# Substitutions in an antibody Fv modelled against a DUF4240 domain-containing protein

Target, a DUF4240 domain-containing protein from Bacillaceae: MTEKQMKQFEEALAKKLYKLDTEKHARSIGEAAYVDEETFFSPDFFLYARCLAVAKGKDFYEHVVKHPEAMPKDDEFEELLTLAAEAFEEKTKDEWDYVPSKDYETFSNERGWR

Starting Fv, with heavy (HC) and light (LC) chains each numbered sequentially: VH: QVQLQQSRAELARPGASVKMSCKASGYNNIRAAMQWVKQRPGQALEWIGYIDHLNGFAKNNQKFKDKATLTADKSSSTAYMQLSSLTSDDSAVYYCARRLNRKSYWGQGTTLTVSS VL: DIVLTQSPAILSVTPGDSVSLSCRASQSINNYLHWYQQRSHESPRLLITYVSNLASGIPSRFSGNGSGTDFTLNINSVETEDFGMYFCQQRRIGPYTFGGGTKLEIK

The two are predicted to dock like this:
């Protein structure tokens, strides 16, 4: 992959993760699901569950966007987050510093959490 | 290269408050929540909570909700933890940490001693 | 809260020995179990993520296995720099919790 392709990959990933950052999706990830403001909820586990939904492919992702109940349950895929950075650092030996246009950290999609 | 630099050791009296810091350096684009961990001498690690400096969200372990207050300054890449109403049980080393996949970054620890 | 019970509490070995450290969870945490090393007077260091994935820069003499509730850290041919504390951590269900630790010490 070229450096341009690595940045394009990261940009697309950020947008897809941002799209899934909603309360409805967070309620459908299994035992660690969002319940209410009083109950512990792991922002990192939800981010990694969203990574898994993206990693399952285009058709699965597009289905889950429209049908939050189809989110993967009790599973995660953190490795997706670092894929572009690791490939860049392996190829160039330089530090990855690309910042995508969407903030995909849990709760960043404010409209999704009303 | 990411480094987490924590503030210097603290000596405090019971009932006081202290505020310690954790500055991230060596990168401008690291995203994510900063974790805070307590370790009393010779004991296991205890997770205090996290703070996400990008969106300001923080969440404490229930055991620490009235003890620890987590804040951050986005412009200086610095996370803070304030411990209130100190007792001798708060004497410990406090670490800030971040894990990104198969890499982890830990501060050097801030030792807090609470004595009368 | 999920309790992680590590055994043994202390493991005394000679350099060159191979050892296994146990971590048992009070309920299933699938594969969301991580291992840390802490040498005397140092910060913790990540060894393994998700049961079996070596962290960056960790030598291949370290390995992990297990699932559900029973997990093992293996050290093949212990070296002198390996002595210290070993902690498991679960990150499946909050609050995140650590085991009580196993001290690996020279016999």
């Amino acid at each position: 992959m070229t450096e341009k392709q690595m940045k394009q990959f990261e940009e697309a990933l950020a947008k897809k993760l941002y799209k899934l950052d909603t309360e409805k999706h967070a309620r459908s990830i299994g035992e660690a699901a969002y319940v209410d403001e009083e109950t512990f909820f792991s922002p990192d586990f939800f981010l990694y569950a969203r990574c898994l939904a993206v990693a399952k492919g285009k058709d699965f992702y597009e289905h889950v966007v429209k049908h939050p109940e189809a989110m993967p349950k009790d599973d995660e895929f953190e490795e997706l987050l670092t894929l572009a950075a690791e490939a860049f650092e392996e190829k160039t030996k330089d530090e990855w510093d690309y910042v995508p246009s969407k903030d995909y950290e849990t709760f960043s999609n404010e409209r999704g959490w009303r | 290269q990411v480094q987490l630099q924590q503030s210097r050791a603290e000596l405090a009296r019971p009932g006081a408050s202290v505020k310690m810091s954790c500055k991230a350096s060596g990168y401008n684009n690291i995203r994510a929540a900063m974790q805070w961990v307590k370790q009393r001498p010779g004991q296991a690690l205890e997770w205090i909570g996290y703070i996400d400096h990008l969106n300001g969200f923080a969440k404490n372990n229930q055991k620490f909700k009235d003890k620890a207050t987590l804040t951050a300054d986005k412009s200086s890449s610095t996370a803070y933890m304030q411990l209130s109403s100190l007792t001798s049980d708060d004497s410990a080393v406090y670490y800030c940490a971040r894990r990104l996949n198969r890499k982890s970054y830990w501060g050097q620890g801030t030792t807090l001693t609470v004595s009368s | 809260d999920i309790v992680l019970t590590q055994s043994p509490a202390i493991l005394s070995v000679t350099p060159g020995d191979s050892v296994s450290l146990s971590c048992r969870a009070s309920q299933s945490i699938n594969n969301y179990l991580h291992w840390y090393q802490q040498r005397s007077h140092e910060s913790p260091r990540l060894l393994i993520t998700y049961v079996s994935n070596l962290a960056s820069g960790i030598p291949s003499r370290f390995s992990g296995n297990g699932s559900g509730t029973d997990f093992t850290l293996n050290i093949n041919s212990v070296e002198t720099e390996d002595f210290g504390m070993y902690f498991c951590q679960q990150r499946r269900i909050g609050p995140y919790t650590f085991g009580g630790g196993t001290k690996l010490e020279i016999k």

All structures and outcomes below came from computational prediction, not from an assay.

## Round 1: LC Y32->F + LC P95->E

Carrying LC Y32->F + LC P95->E, the modelled complex appeared more stable than the starting one. In CDR-L1, Y32 had lain against target F45, D74 and E76 and hydrogen-bonded to the backbone of D74 and D75. Phenylalanine gave up those bonds but nestled against F45, D75 and E76. In CDR-L3, P95 had no consistent partner, whereas glutamate reached target F40. The round could not apportion credit, and both substitutions entered the working design.

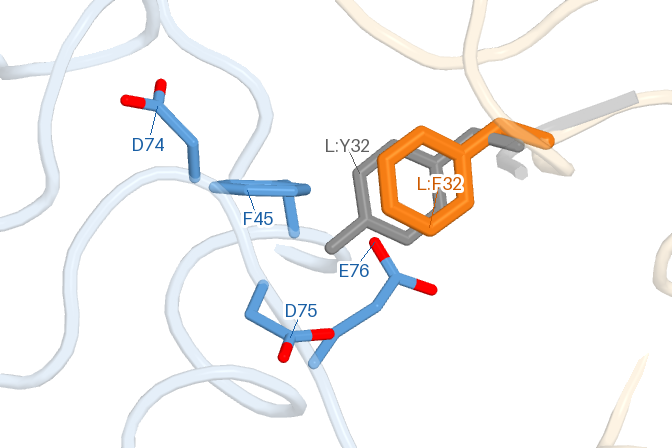
LC Y32->F beside target F45, D74, D75 and E76, with the old side chain gray, the new one orange and target residues blue. Only one of the repeated predictions is pictured each time, with dashes for its possible hydrogen bonds; only those that persist from model to model count as bonds in the text.

## Round 2: LC G94->I

With LC G94->I, predicted engagement of the target was severely impaired. G94 in CDR-L3 had only grazed target F40, and the variant could not be placed reliably on the target. A branched side chain may have crowded the loop or disfavored a backbone shape open to glycine. G94 was kept.

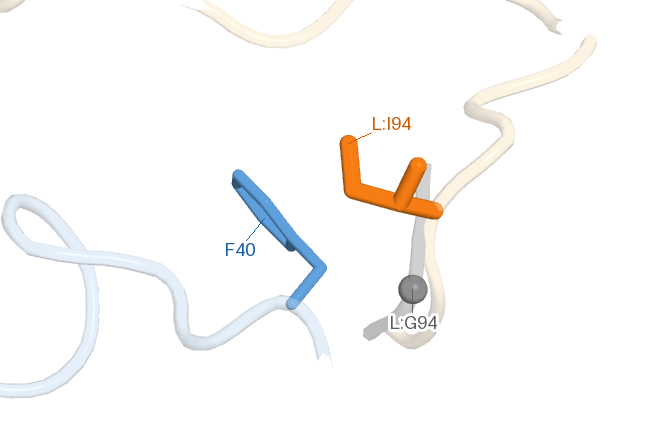
LC G94->I beside target F40.

## Round 3: LC Y50->R + LC N53->R

For LC Y50->R + LC N53->R, the prediction was a large regression from the working design. In CDR-L2, Y50 had hydrogen-bonded to and rested against target E76 and E78, while N53 lay at the fringe near E79. Arginines might seem suited to these glutamates, yet no dependable binding arrangement emerged. Charge complementarity was apparently not enough, and the pair was discarded.

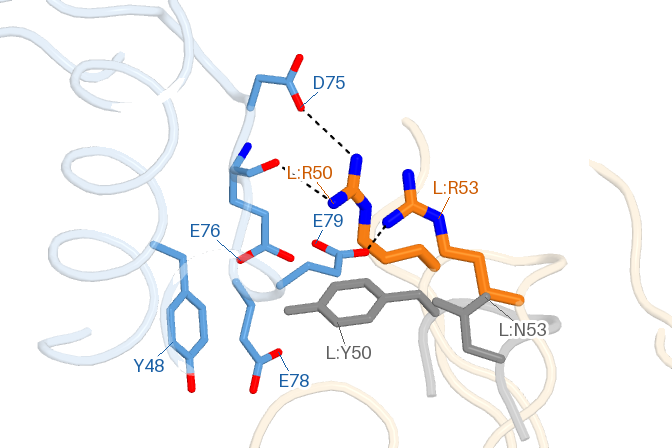
LC Y50->R + LC N53->R near target Y48, D75, E76, E78 and E79.

## Round 4: HC F57->Y

HC F57->Y merited attention because it improved predicted binding. In CDR-H2, F57 had leaned on target F107, and tyrosine kept that contact while also reaching P43. The slightly longer side chain may have filled the site better, as no hydrogen bond appeared to explain the gain. Y57 was carried forward.

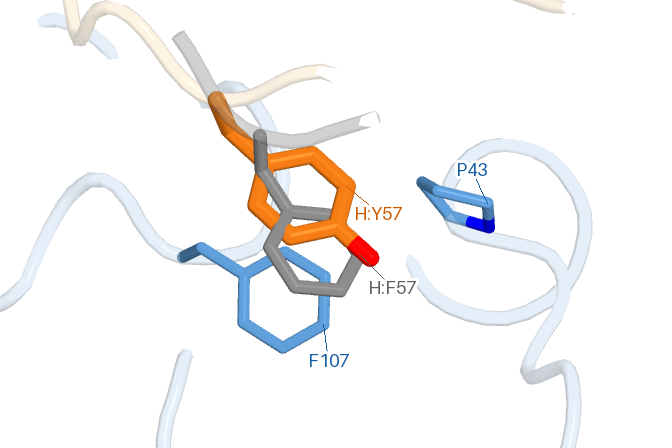
HC F57->Y with target P43 and F107.

## Round 5: HC R31->K + LC Y96->F

Carrying HC R31->K + LC Y96->F, the modelled complex appeared far less stable than the working design. R31 in CDR-H1 had formed salt bridges with target D44 and E105, hydrogen-bonded to Y48 and touched L47. Y96 in CDR-L3 had met target F40 and hydrogen-bonded to S42.

The variant yielded no trustworthy complex. Lysine lacks the broad guanidinium group that lets arginine serve several partners, and phenylalanine lacks a hydroxyl, so either change could have been responsible. Neither was kept.

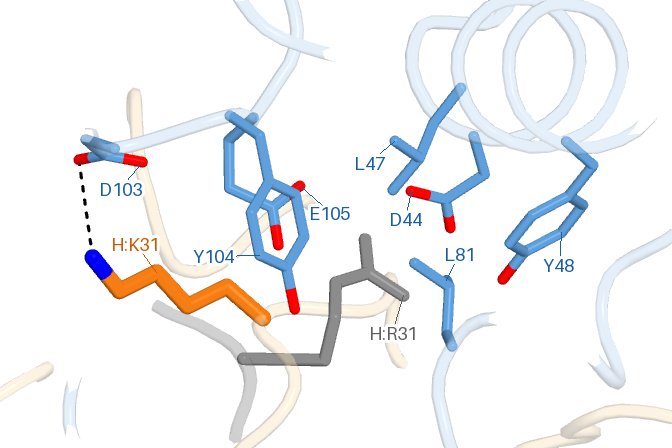
HC R31->K among target D44, L47, Y48, L81, D103, Y104 and E105.

## Round 6: HC L100->Y

With HC L100->Y, predicted engagement was impaired. Both side chains at this CDR-H3 position rested on target T82, so the larger ring found no new partner. Elsewhere, HC R31 lost its bonds to target D44 and Y48, although R31 and HC Y27 and Y50 gained packing contacts. The extra bulk may have shifted the binder's seating, and leucine was retained.

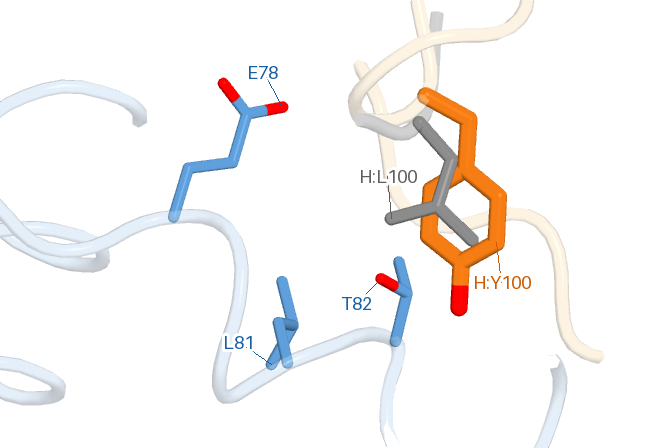
HC L100->Y near target E78, L81 and T82.

## Round 7: LC R92->Y

For LC R92->Y, the prediction was an improvement on the working design. R92 in CDR-L3 had formed salt bridges with target E31 and D74. Tyrosine gave these up, but settled against F45 and hydrogen-bonded to D74. Covering a hydrophobic ring while keeping a polar link was plausibly worth more than the ion pairs, which often contribute little when exposed to water. Y92 joined the working design.

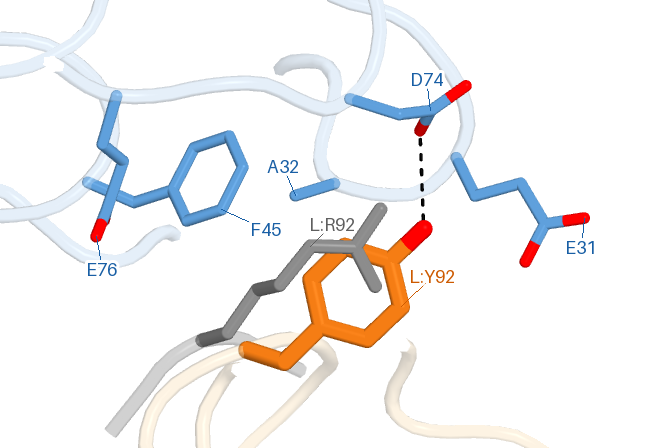
LC R92->Y among target E31, A32, F45, D74 and E76.

## Round 8: LC F32->L + LC Y50->E

LC F32->L + LC Y50->E was notable for weakening predicted binding. Leucine kept contact with target F45 and E76 but no longer covered D74 and D75. Glutamate replaced the hydrogen bonds of Y50 with a negative charge close to target E76, E78 and E79. LC N30 and Y92 gained contacts, while HC R31 and K59 lost hydrogen bonds. Repulsion and reduced packing were both plausible causes, and the pair was dropped.

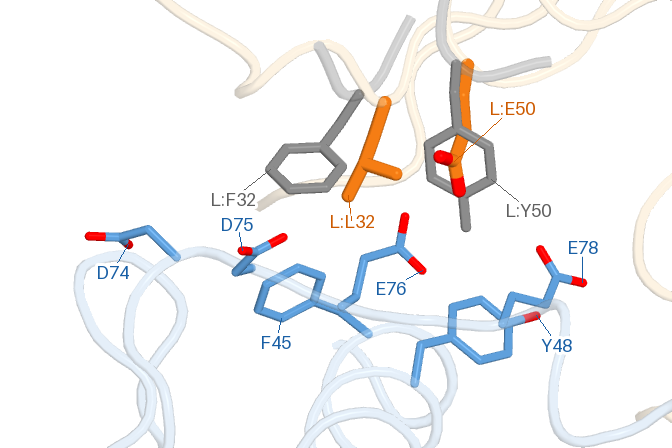
LC F32->L + LC Y50->E near target F45, Y48, D74, D75, E76 and E78.

## Round 9: HC A33->S + LC Y96->G

Carrying HC A33->S + LC Y96->G, the modelled complex appeared less stable than the working design. In CDR-H1, alanine and serine alike only brushed target E105. Glycine at LC 96 removed the contact with target F40 and the hydrogen bond to S42, and HC K59 lost its bond to the E37 backbone. Losing the tyrosine seemed the likelier cause, though it was not tested alone. Neither substitution was adopted.

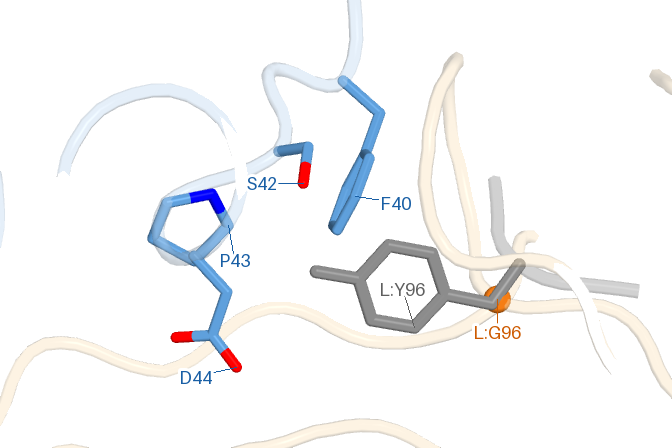
LC Y96->G beside target F40, S42, P43 and D44.

## Round 10: HC K103->R

With HC K103->R, predicted engagement was essentially preserved. Lysine and arginine at this CDR-H3 position each formed a salt bridge with target E89, suggesting that either cation suited the site. The working design kept lysine.

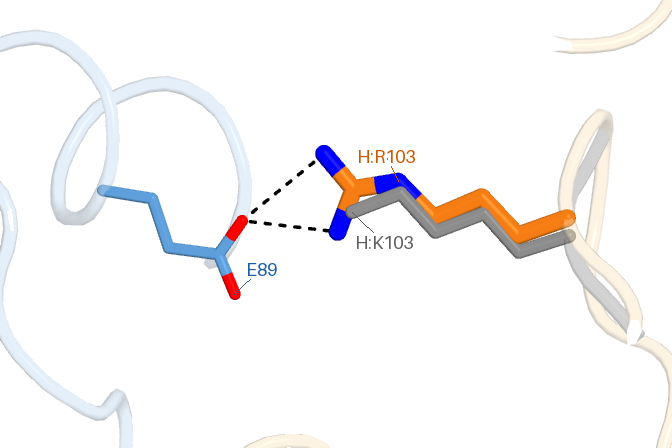
HC K103->R with target E89.

## Round 11: HC Y50->F + LC Y50->F

For HC Y50->F + LC Y50->F, the prediction was a regression from the working design. In CDR-H2, phenylalanine kept the contact with target P43 and added F40. In CDR-L2, it touched target E76 but could not hydrogen-bond to E76 or E78. HC R31 also lost its bonds to target D44, Y48 and E105, despite new contacts elsewhere in the heavy chain. These polar losses may have outweighed the gains, and both tyrosines stayed.

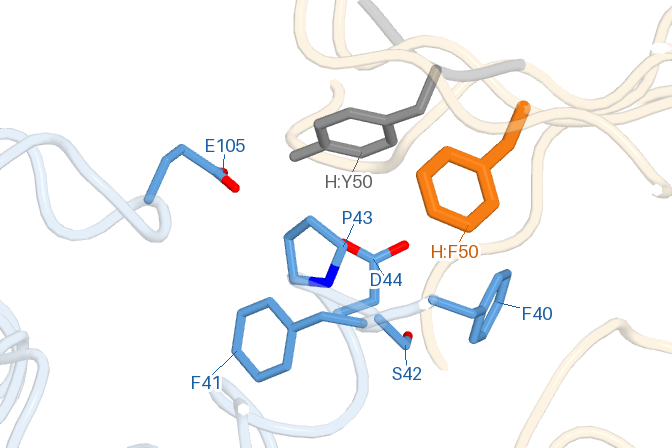
HC Y50->F near target F40, F41, S42, P43, D44 and E105.

## Round 12: LC E95->P

LC E95->P deserved note because it greatly impaired predicted binding. Restoring the original proline removed the glutamate that lay against target F40, and no reliable complex was obtained. This isolated position 95 as important in the working design. So modest a contact hardly explained the effect, and proline may also have constrained CDR-L3 unfavorably. E95 remained.

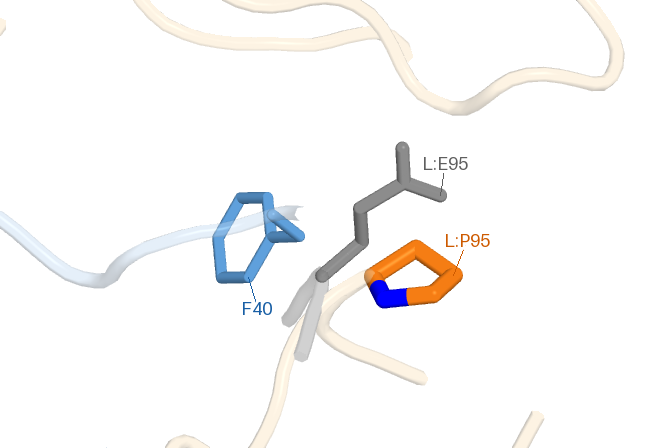
LC E95->P beside target F40.

## Round 13: HC N101->P + LC R91->F

Carrying HC N101->P + LC R91->F, the modelled complex appeared far less stable than the working design. N101 in CDR-H3 had sat against target E78, E79 and T82, hydrogen-bonding to T82 and E86 and, through a backbone bond, to E78. R91 in CDR-L3 had formed a salt bridge with target D44. Proline has no hydrogen-bond donor and phenylalanine no charge, so either could explain why the binder's placement became uncertain. Both were rejected.

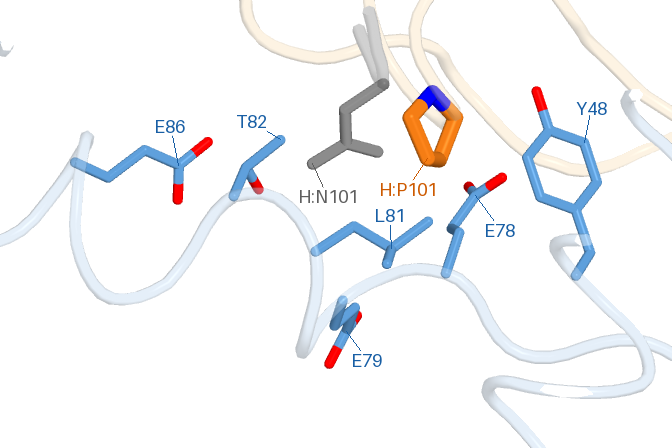
HC N101->P near target Y48, E78, E79, L81, T82 and E86.

## Round 14: LC Y50->H

With LC Y50->H, predicted engagement was impaired. Histidine still hydrogen-bonded to target E76 but no longer reached E78, and HC Q1 lost its backbone hydrogen bond to target E95. Together with the paired arginine, glutamate and phenylalanine variants, this suggested that tyrosine's length and hydroxyl suited it to spanning E76 and E78. Y50 was retained.

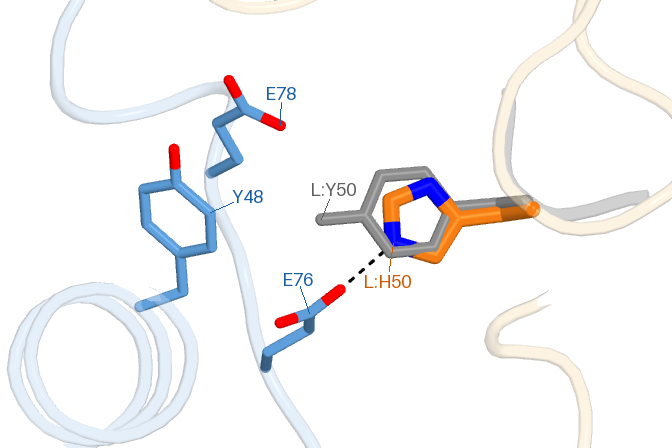
LC Y50->H with target Y48, E76 and E78.

## Round 15: LC Y92->V + LC G94->F

For LC Y92->V + LC G94->F, the prediction was a large regression from the working design. Valine only skimmed target A32 and F45 and lost the hydrogen bond to D74. Phenylalanine at 94 made no more contact with target F40 than glycine had. Heavy-chain contacts shifted too, away from target D103 and E105 and toward F40 and F41. Either the missing tyrosine or, as in round 2, the replaced glycine could have been responsible, and neither substitution was kept.

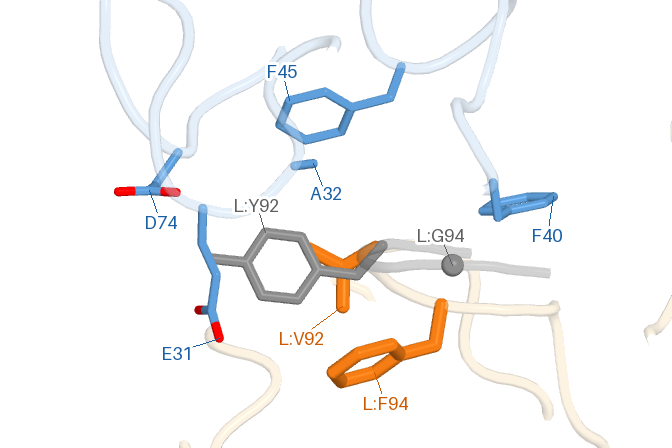
LC Y92->V + LC G94->F near target E31, A32, F40, F45 and D74.

## Final design and target preferences

The best design combined HC F57->Y + LC Y32->F + LC R92->Y + LC P95->E. Its interface was modelled with confidence, and its predicted binding was far better than that of the start.

Final sequence: VH: QVQLQQSRAELARPGASVKMSCKASGYNNIRAAMQWVKQRPGQALEWIGYIDHLNGYAKNNQKFKDKATLTADKSSSTAYMQLSSLTSDDSAVYYCARRLNRKSYWGQGTTLTVSS VL: DIVLTQSPAILSVTPGDSVSLSCRASQSINNFLHWYQQRSHESPRLLITYVSNLASGIPSRFSGNGSGTDFTLNINSVETEDFGMYFCQQRYIGEYTFGGGTKLEIK

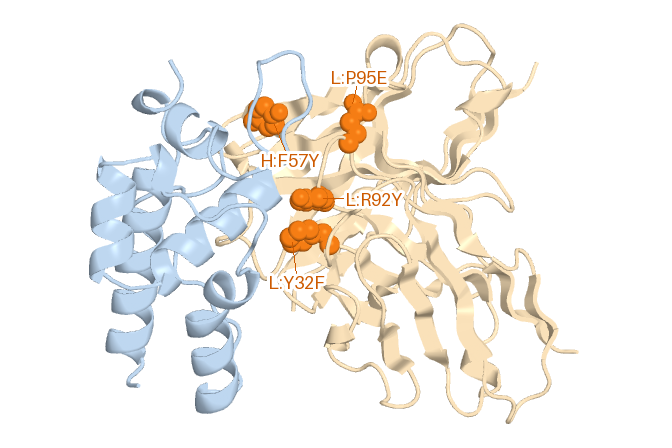
The whole final complex, with the target pale blue, the binder pale orange and side chains that differ from the start as orange spheres.

The predictions favored aromatic side chains over the hydrophobic patches of this acidic surface: LC F32 and Y92 at target F45, HC Y57 at F107, and LC Y96 at F40, where LC E95 also lay. Tyrosine was preferred where its hydroxyl had partners, as with LC Y50 at target E76 and E78, LC Y92 at D74 and LC Y96 at S42.

Polar anchors were best left in place, although they were replaced only in pairs: HC R31 at target D44, Y48 and E105, LC R91 at D44, and HC N101 along the helix bearing E78, T82 and E86. Either lysine or arginine served at HC 103, opposite target E89.

The predictions disfavored bulk at LC 94 and HC 100, proline at LC 95, and every replacement tried at LC 50. They gave no support to adding positive charge simply because the target is acidic.